Designing a minibinder against the reductase component of 4-hydroxyphenylacetate 3-monooxygenase

The target is the 4-hydroxyphenylacetate 3-monooxygenase reductase component from Endozoicomonadaceae.

Target sequence: MSESVKMIADQQPQLADQFRQAMRELAAAVHVITTGDVNQRSGLTATAVCSLSMEPASILVCVNKSASAMPLLEKSGQFCVNILGQQQSSVADVFAGRTGCEAHERFEEAGSWTPAWDGVEMLDGALANVVCDLTSAVESGTHVICIGQVKEVRLASGSAPLIYSRQGYDTLLSTAQTSAAV

Starting binder: MLSKEDKVLLDLFVRLSRYIFKLAKENGELSFEEAEEFMKAFLEKYGVKDDELIKEINEKLKEVYEEVKQ

Computed backbone of the complex, before any changes:
Amino acid sequence: MSESVKMIADQQPQLADQFRQAMRELAAAVHVITTGDVNQRSGLTATAVCSLSMEPASILVCVNKSASAMPLLEKSGQFCVNILGQQQSSVADVFAGRTGCEAHERFEEAGSWTPAWDGVEMLDGALANVVCDLTSAVESGTHVICIGQVKEVRLASGSAPLIYSRQGYDTLLSTAQTSAAV
Amino acid sequence: MLSKEDKVLLDLFVRLSRYIFKLAKENGELSFEEAEEFMKAFLEKYGVKDDELIKEINEKLKEVYEEVKQ
């Protein structure tokens, strides 16, 4: 084995910083994960969301174990993935804990909310609200992979998505704006 | 006299029915009979058995239906 390979392996203490820098280049749609039931509600901002299966319709979310919403997510066994539009960055900031309000105050500070059939809150004006039963929770390092089977969906038209990239909010360029840049 | 838990259910009923009735109206499907069927499904789902709460839900049903219908 060459000395170059050994030197790369010995860079383990710097790996976390390099990974963090790499992840800043991964543009991601911004979501708010809401959870709870008729009696309690909580939520957090997340970007680690993806479609998992179509049969059954399933989605996954990676949630930090330390998130204030995690205990209620486990207790209620349900959550909603709210896909944010470009005009909803204030909601994202509140649910990321960036505005300093207490976790129980977040729903009053930002957003307008409609309950789903099972009592979990859906963000009004989101591009979509995807309500799930929690079917699996797999711990991995600092996070839990939360797998949800979809049970209710609400769609809204028109808005461009809220994107998180390079420590800031952005949105998608329209085809017309791209053409005009010529 | 409604308990704290019953007031939460009443609020949920109002919020949820307002949403569902607006959706039904937009689809040309809202009638008082269908609103009553929604209420029955709600009572069953949430196990509502208290007569005082059922009375309050019935009053809210009529209020929300008229609000959305107009």

All structures and binding outcomes described here are computed predictions, not measurements.

The first variant puts isoleucine in place of Arg15, in the binder's helix 1, and is expected to reduce affinity sharply. Although close to the target's like-charged Arg41, the arginine forms a salt bridge with Glu121, hydrogen-bonds to the Trp113 backbone and rests against Pro115. Isoleucine can make neither polar interaction, which may be why no reliable binding pose emerges. The starting binder remains the parent sequence, the best design so far and the basis for further substitutions.

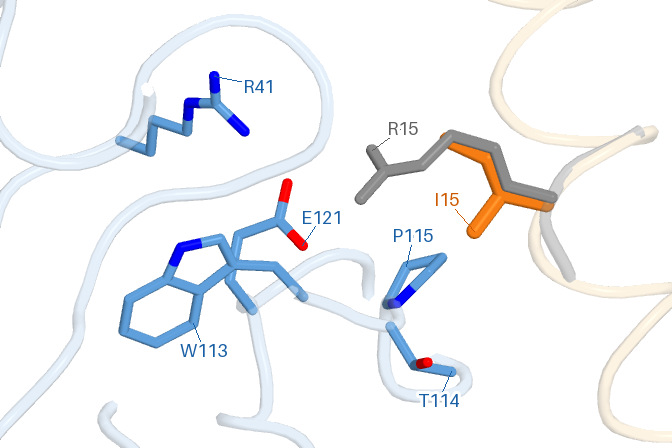
Isoleucine (orange) in place of Arg15 (gray), overlaid on the parent's pose, with target residues Arg41, Trp113, Thr114, Pro115 and Glu121 in blue. Each close-up shows one of several predicted models, with close polar atoms joined by dashes; the text goes by what most predictions agree on, which may be fewer bonds.

With isoleucine in place of Tyr46, in helix 2, the modelled interface deteriorates severely. Tyrosine hydrogen-bonds to the backbone of the target's Trp117, presumably through its hydroxyl. Isoleucine lacks both that group and the reach, and the binder can no longer be placed with confidence. Tyr46 stays.

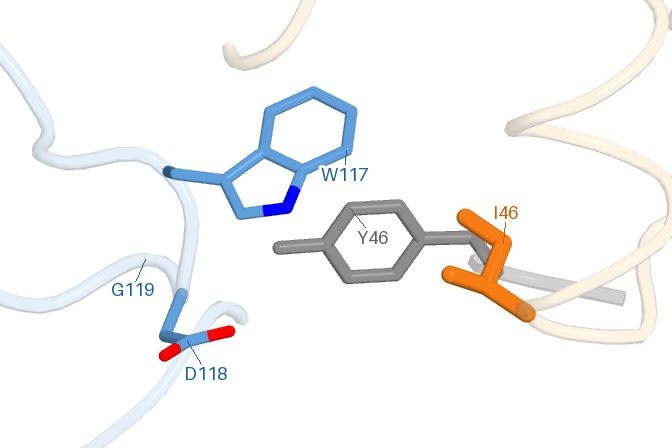
Isoleucine in place of Tyr46, overlaid on the parent's pose beside target Trp117, Asp118 and Gly119.

Alanine in place of Val8, in helix 1, is expected to enhance affinity. Valine lies against the target's Val38, whereas alanine only grazes Val38 and Asn39. The binder's Leu9 now meets Val38, so the helix may settle more favorably against this loop. This variant becomes the parent sequence.

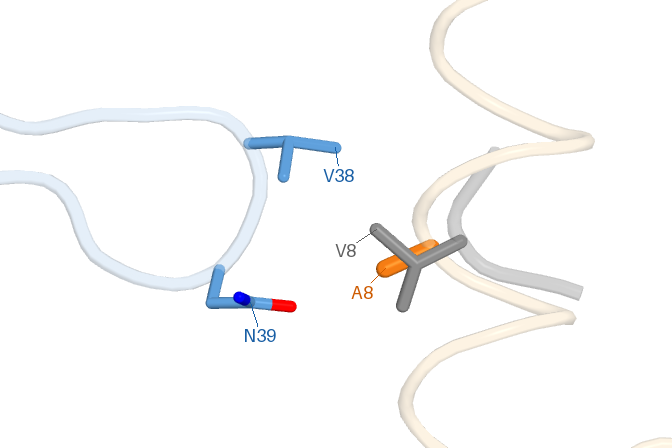
Alanine in place of Val8, with target Val38 and Asn39.

Phenylalanine in place of Leu16, also in helix 1, is expected to reduce affinity. The ring keeps leucine's contacts with the target's Pro115 and Trp117 and adds Ala116, so the contacts do not explain the decline. The parent sequence keeps Leu16.

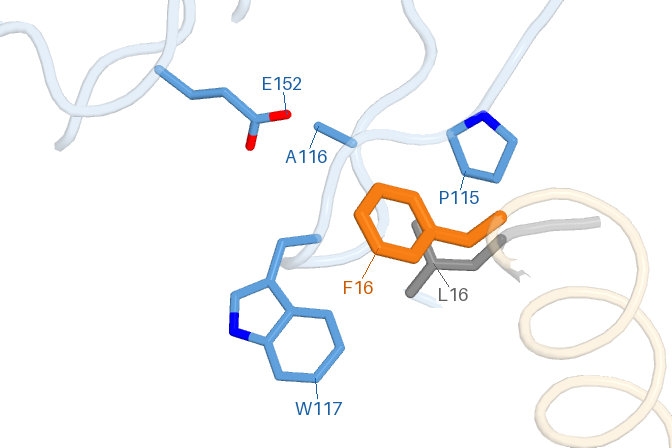
Phenylalanine in place of Leu16, with target Pro115, Ala116, Trp117 and Glu152.

Asparagine in place of Arg15, together with histidine in place of Lys45, is expected to reduce affinity greatly. No dependable pose is found. Lys45, in helix 2, lies along the target's Trp117 and forms a salt bridge with Asp118, so this variant replaces both salt-bridging residues with shorter, largely uncharged ones. Their effects cannot be separated, and neither is kept.

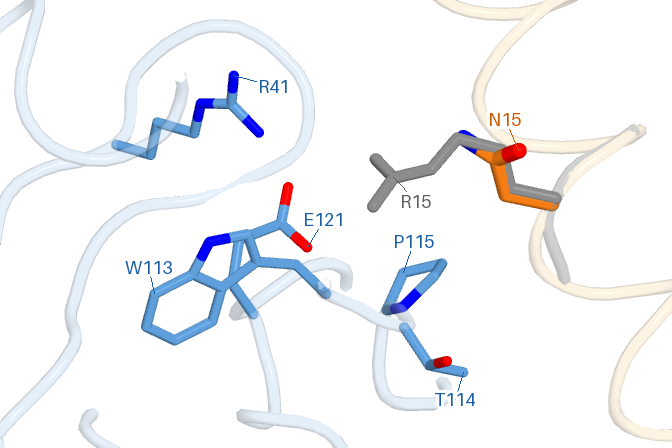
Asparagine in place of Arg15, overlaid on the parent's pose near target Arg41, Trp113, Pro115 and Glu121.

The next variant has valine in place of Ala8 and tyrosine in place of Arg15, and the modelled interface deteriorates drastically. The binder's position becomes uncertain. Since valine allowed a defined pose in the starting binder, suspicion falls mainly on tyrosine, which offers the target's Glu121 no positive charge. Both substitutions are dropped.

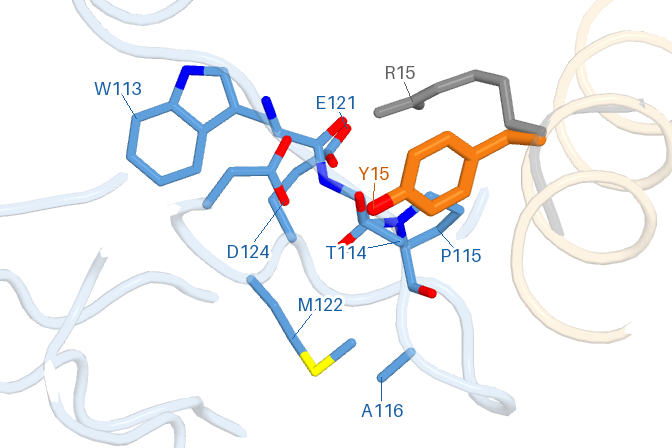
Tyrosine in place of Arg15, overlaid on the parent's pose near target Trp113, Pro115, Glu121 and Met122.

Glutamate in place of Leu12, in helix 1, is expected to reduce affinity steeply. Leucine sits against the target's nonpolar Val38 and Pro115, while the variant has no trustworthy pose. Burying a carboxylate there would probably cost its bound water without supplying a partner charge. The parent sequence is unchanged.

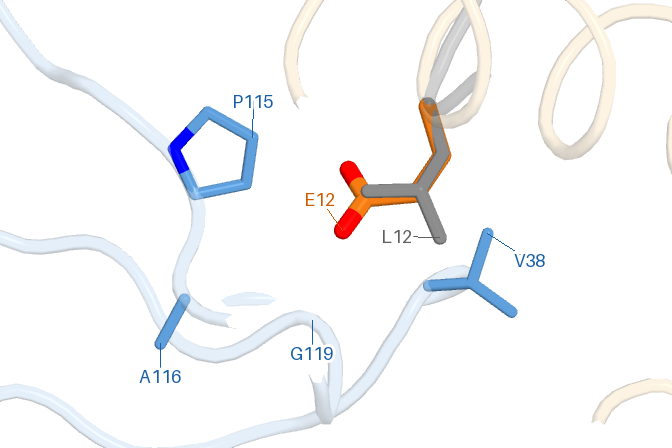
Glutamate in place of Leu12, overlaid on the parent's pose near target Val38, Pro115, Ala116 and Gly119.

Leucine in place of both Ala8 and Phe38 leaves expected affinity about the same. Leu8, like alanine, only brushes the target's Val38 and Asn39, so small size may not be essential here. In helix 2, Leu38 preserves the contact with the target's Trp117, which the binder's Ala41 now engages and Phe42 leaves. This nonpolar patch seems to tolerate some rearrangement, but the pair is not carried forward.

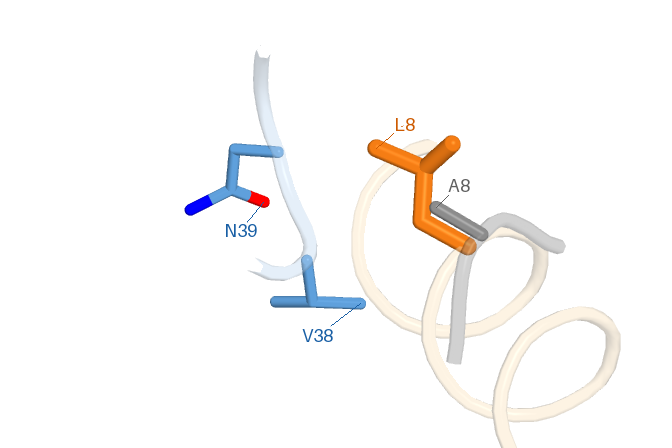
Leucine in place of Ala8, with target Val38 and Asn39.

With arginine in place of Lys22 and glutamate in place of Lys55, the modelled interface holds steady. These positions, in helices 1 and 3, make no lasting target contact before or after, which probably explains why even a charge reversal matters little. Both lysines stay.

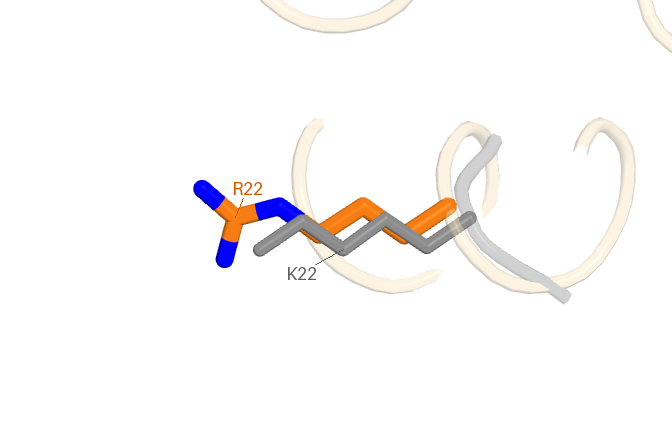
Arginine in place of Lys22, with no target residue close enough to draw.

Expected affinity is also essentially unchanged by glycine in place of Asn58. Neither residue holds a contact with the target from this site in helix 3. Glycine tends to destabilize helices, but no penalty is evident here. The parent sequence retains Asn58.

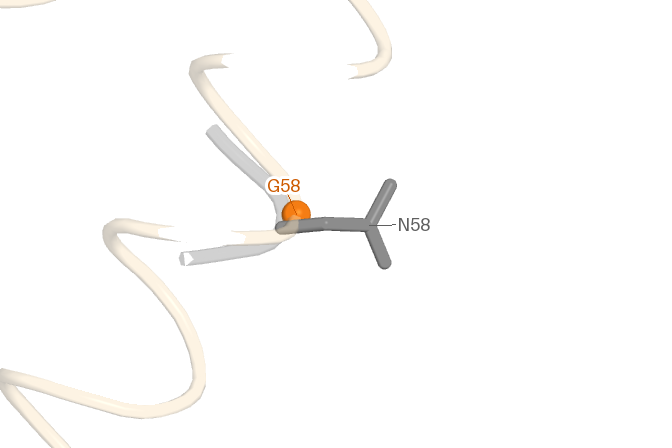
Glycine in place of Asn58, with no target residue within drawing range.

Tryptophan in place of Ala41, combined with tyrosine in place of Lys45, makes the modelled interface deteriorate badly. No convincing pose remains. In the parent sequence, Ala41 just reaches the target's Trp117, so a large ring may crowd it, while tyrosine cannot reproduce the salt bridge to Asp118. Either could be responsible, and both are discarded.

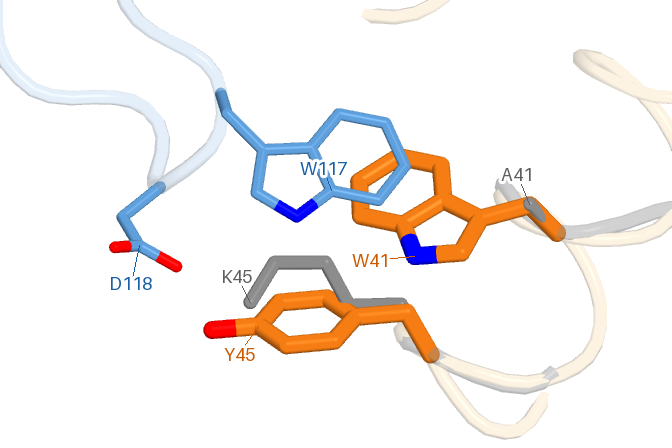
Tryptophan in place of Ala41 and tyrosine in place of Lys45, overlaid on the parent's pose beside target Trp117 and Asp118.

Arginine in place of Glu5 and isoleucine in place of Tyr19, both in helix 1, are expected to reduce affinity substantially. Position 5 only skims the target's Asn39 with either side chain. Tyr19 spans the target's Thr114, Met122 and Arg154, but isoleucine reaches only Thr114, and a firmer contact between binder Ala8 and target Val38 does not compensate. Losing the broad ring is the likelier cause, though it is not tested alone. Neither substitution is kept.

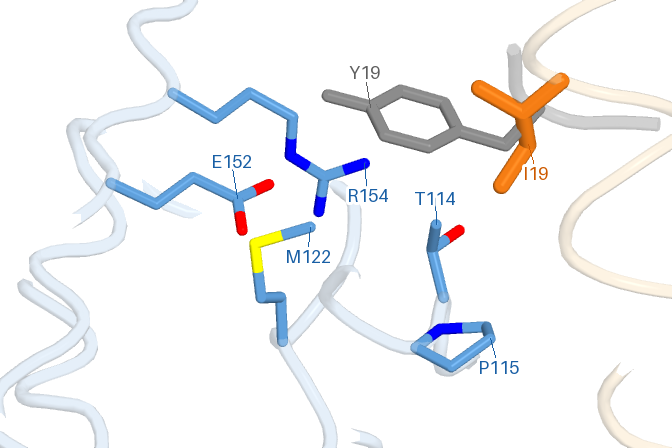
Isoleucine in place of Tyr19, with target Thr114, Pro115, Met122 and Arg154.

The modelled interface deteriorates with asparagine in place of Leu9, in helix 1. Leucine's contact with the target's Val38 dwindles to a light touch, and the binder's Phe42 loses its contact with Trp117. A short polar amide seems a poor partner for valine, and Leu9 stays.

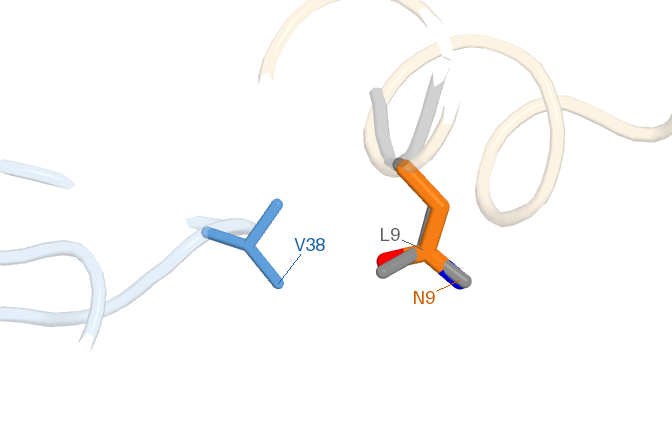
Asparagine in place of Leu9, with target Val38.

Histidine in place of Leu12, together with phenylalanine in place of Leu16, is expected to enhance affinity. His12 keeps the contacts with the target's Val38 and Pro115 and adds a hydrogen bond to the Trp117 backbone. Phe16 again covers Pro115, Ala116 and Trp117, and the binder's Tyr46 gains contact with Val38. Because Phe16 alone is unfavorable in the same parent, histidine appears to make the difference, by itself or in concert with it. Unlike glutamate, histidine can hydrogen-bond while uncharged. This variant becomes the parent sequence.

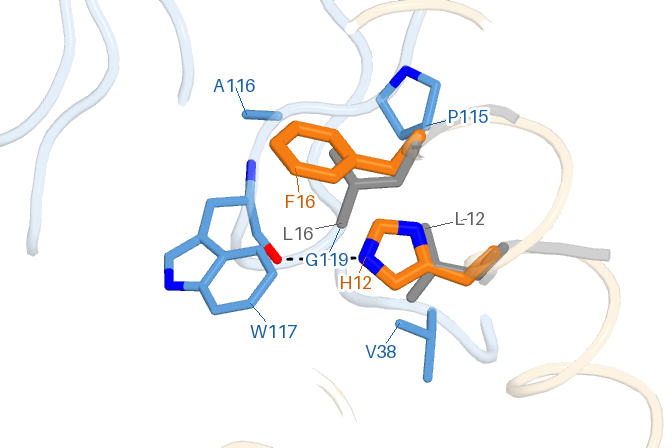
Histidine in place of Leu12 and phenylalanine in place of Leu16, with target Val38, Pro115, Ala116 and Trp117.

Lysine in place of Glu59 makes no appreciable difference to expected affinity. Neither side chain steadily engages the target from helix 3, so the charge here appears unimportant. Glu59 is retained.

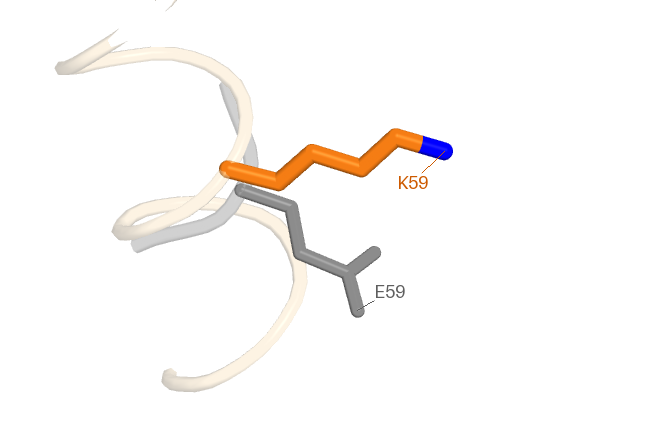
Lysine in place of Glu59, with no target residue near enough to show.

The best design overall carries Ala8, His12 and Phe16. Its interface is modelled with confidence, with Ala8 now resting against the target's Asn39, and it is expected to have higher affinity than the starting binder.

Final binder: MLSKEDKALLDHFVRFSRYIFKLAKENGELSFEEAEEFMKAFLEKYGVKDDELIKEINEKLKEVYEEVKQ

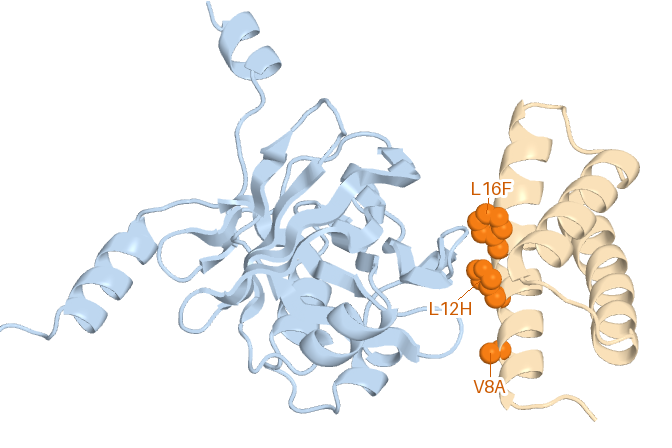
The final complex, with the target in pale blue, the binder in pale orange and side chains that differ from the start as orange spheres.

Against this target, the predictions favor a binder that surrounds Val38, Pro115 and Trp117 with largely nonpolar contacts and adds well-placed polar ones. In helix 1, they favor Arg15 for the target's Glu121 and Trp113 backbone, a broad ring such as Tyr19 across Thr114, Met122 and Arg154, and nonpolar Leu9 against Val38, with alanine preferred to valine at position 8. His12 supplies both packing and a backbone hydrogen bond, and Phe16 is favored only alongside it. In helix 2, they favor hydrophobic side chains at 38 and 42 against the target's Trp117, Tyr46 for its backbone, and probably Lys45 for Asp118.

The predictions disfavor replacing Arg15 or Tyr46 with residues that cannot make their polar bonds, glutamate at 12, asparagine at 9, and bulky rings at 41 and 45 together. The substitutions tried at binder positions 22, 55, 58 and 59, away from the interface, make little predicted difference.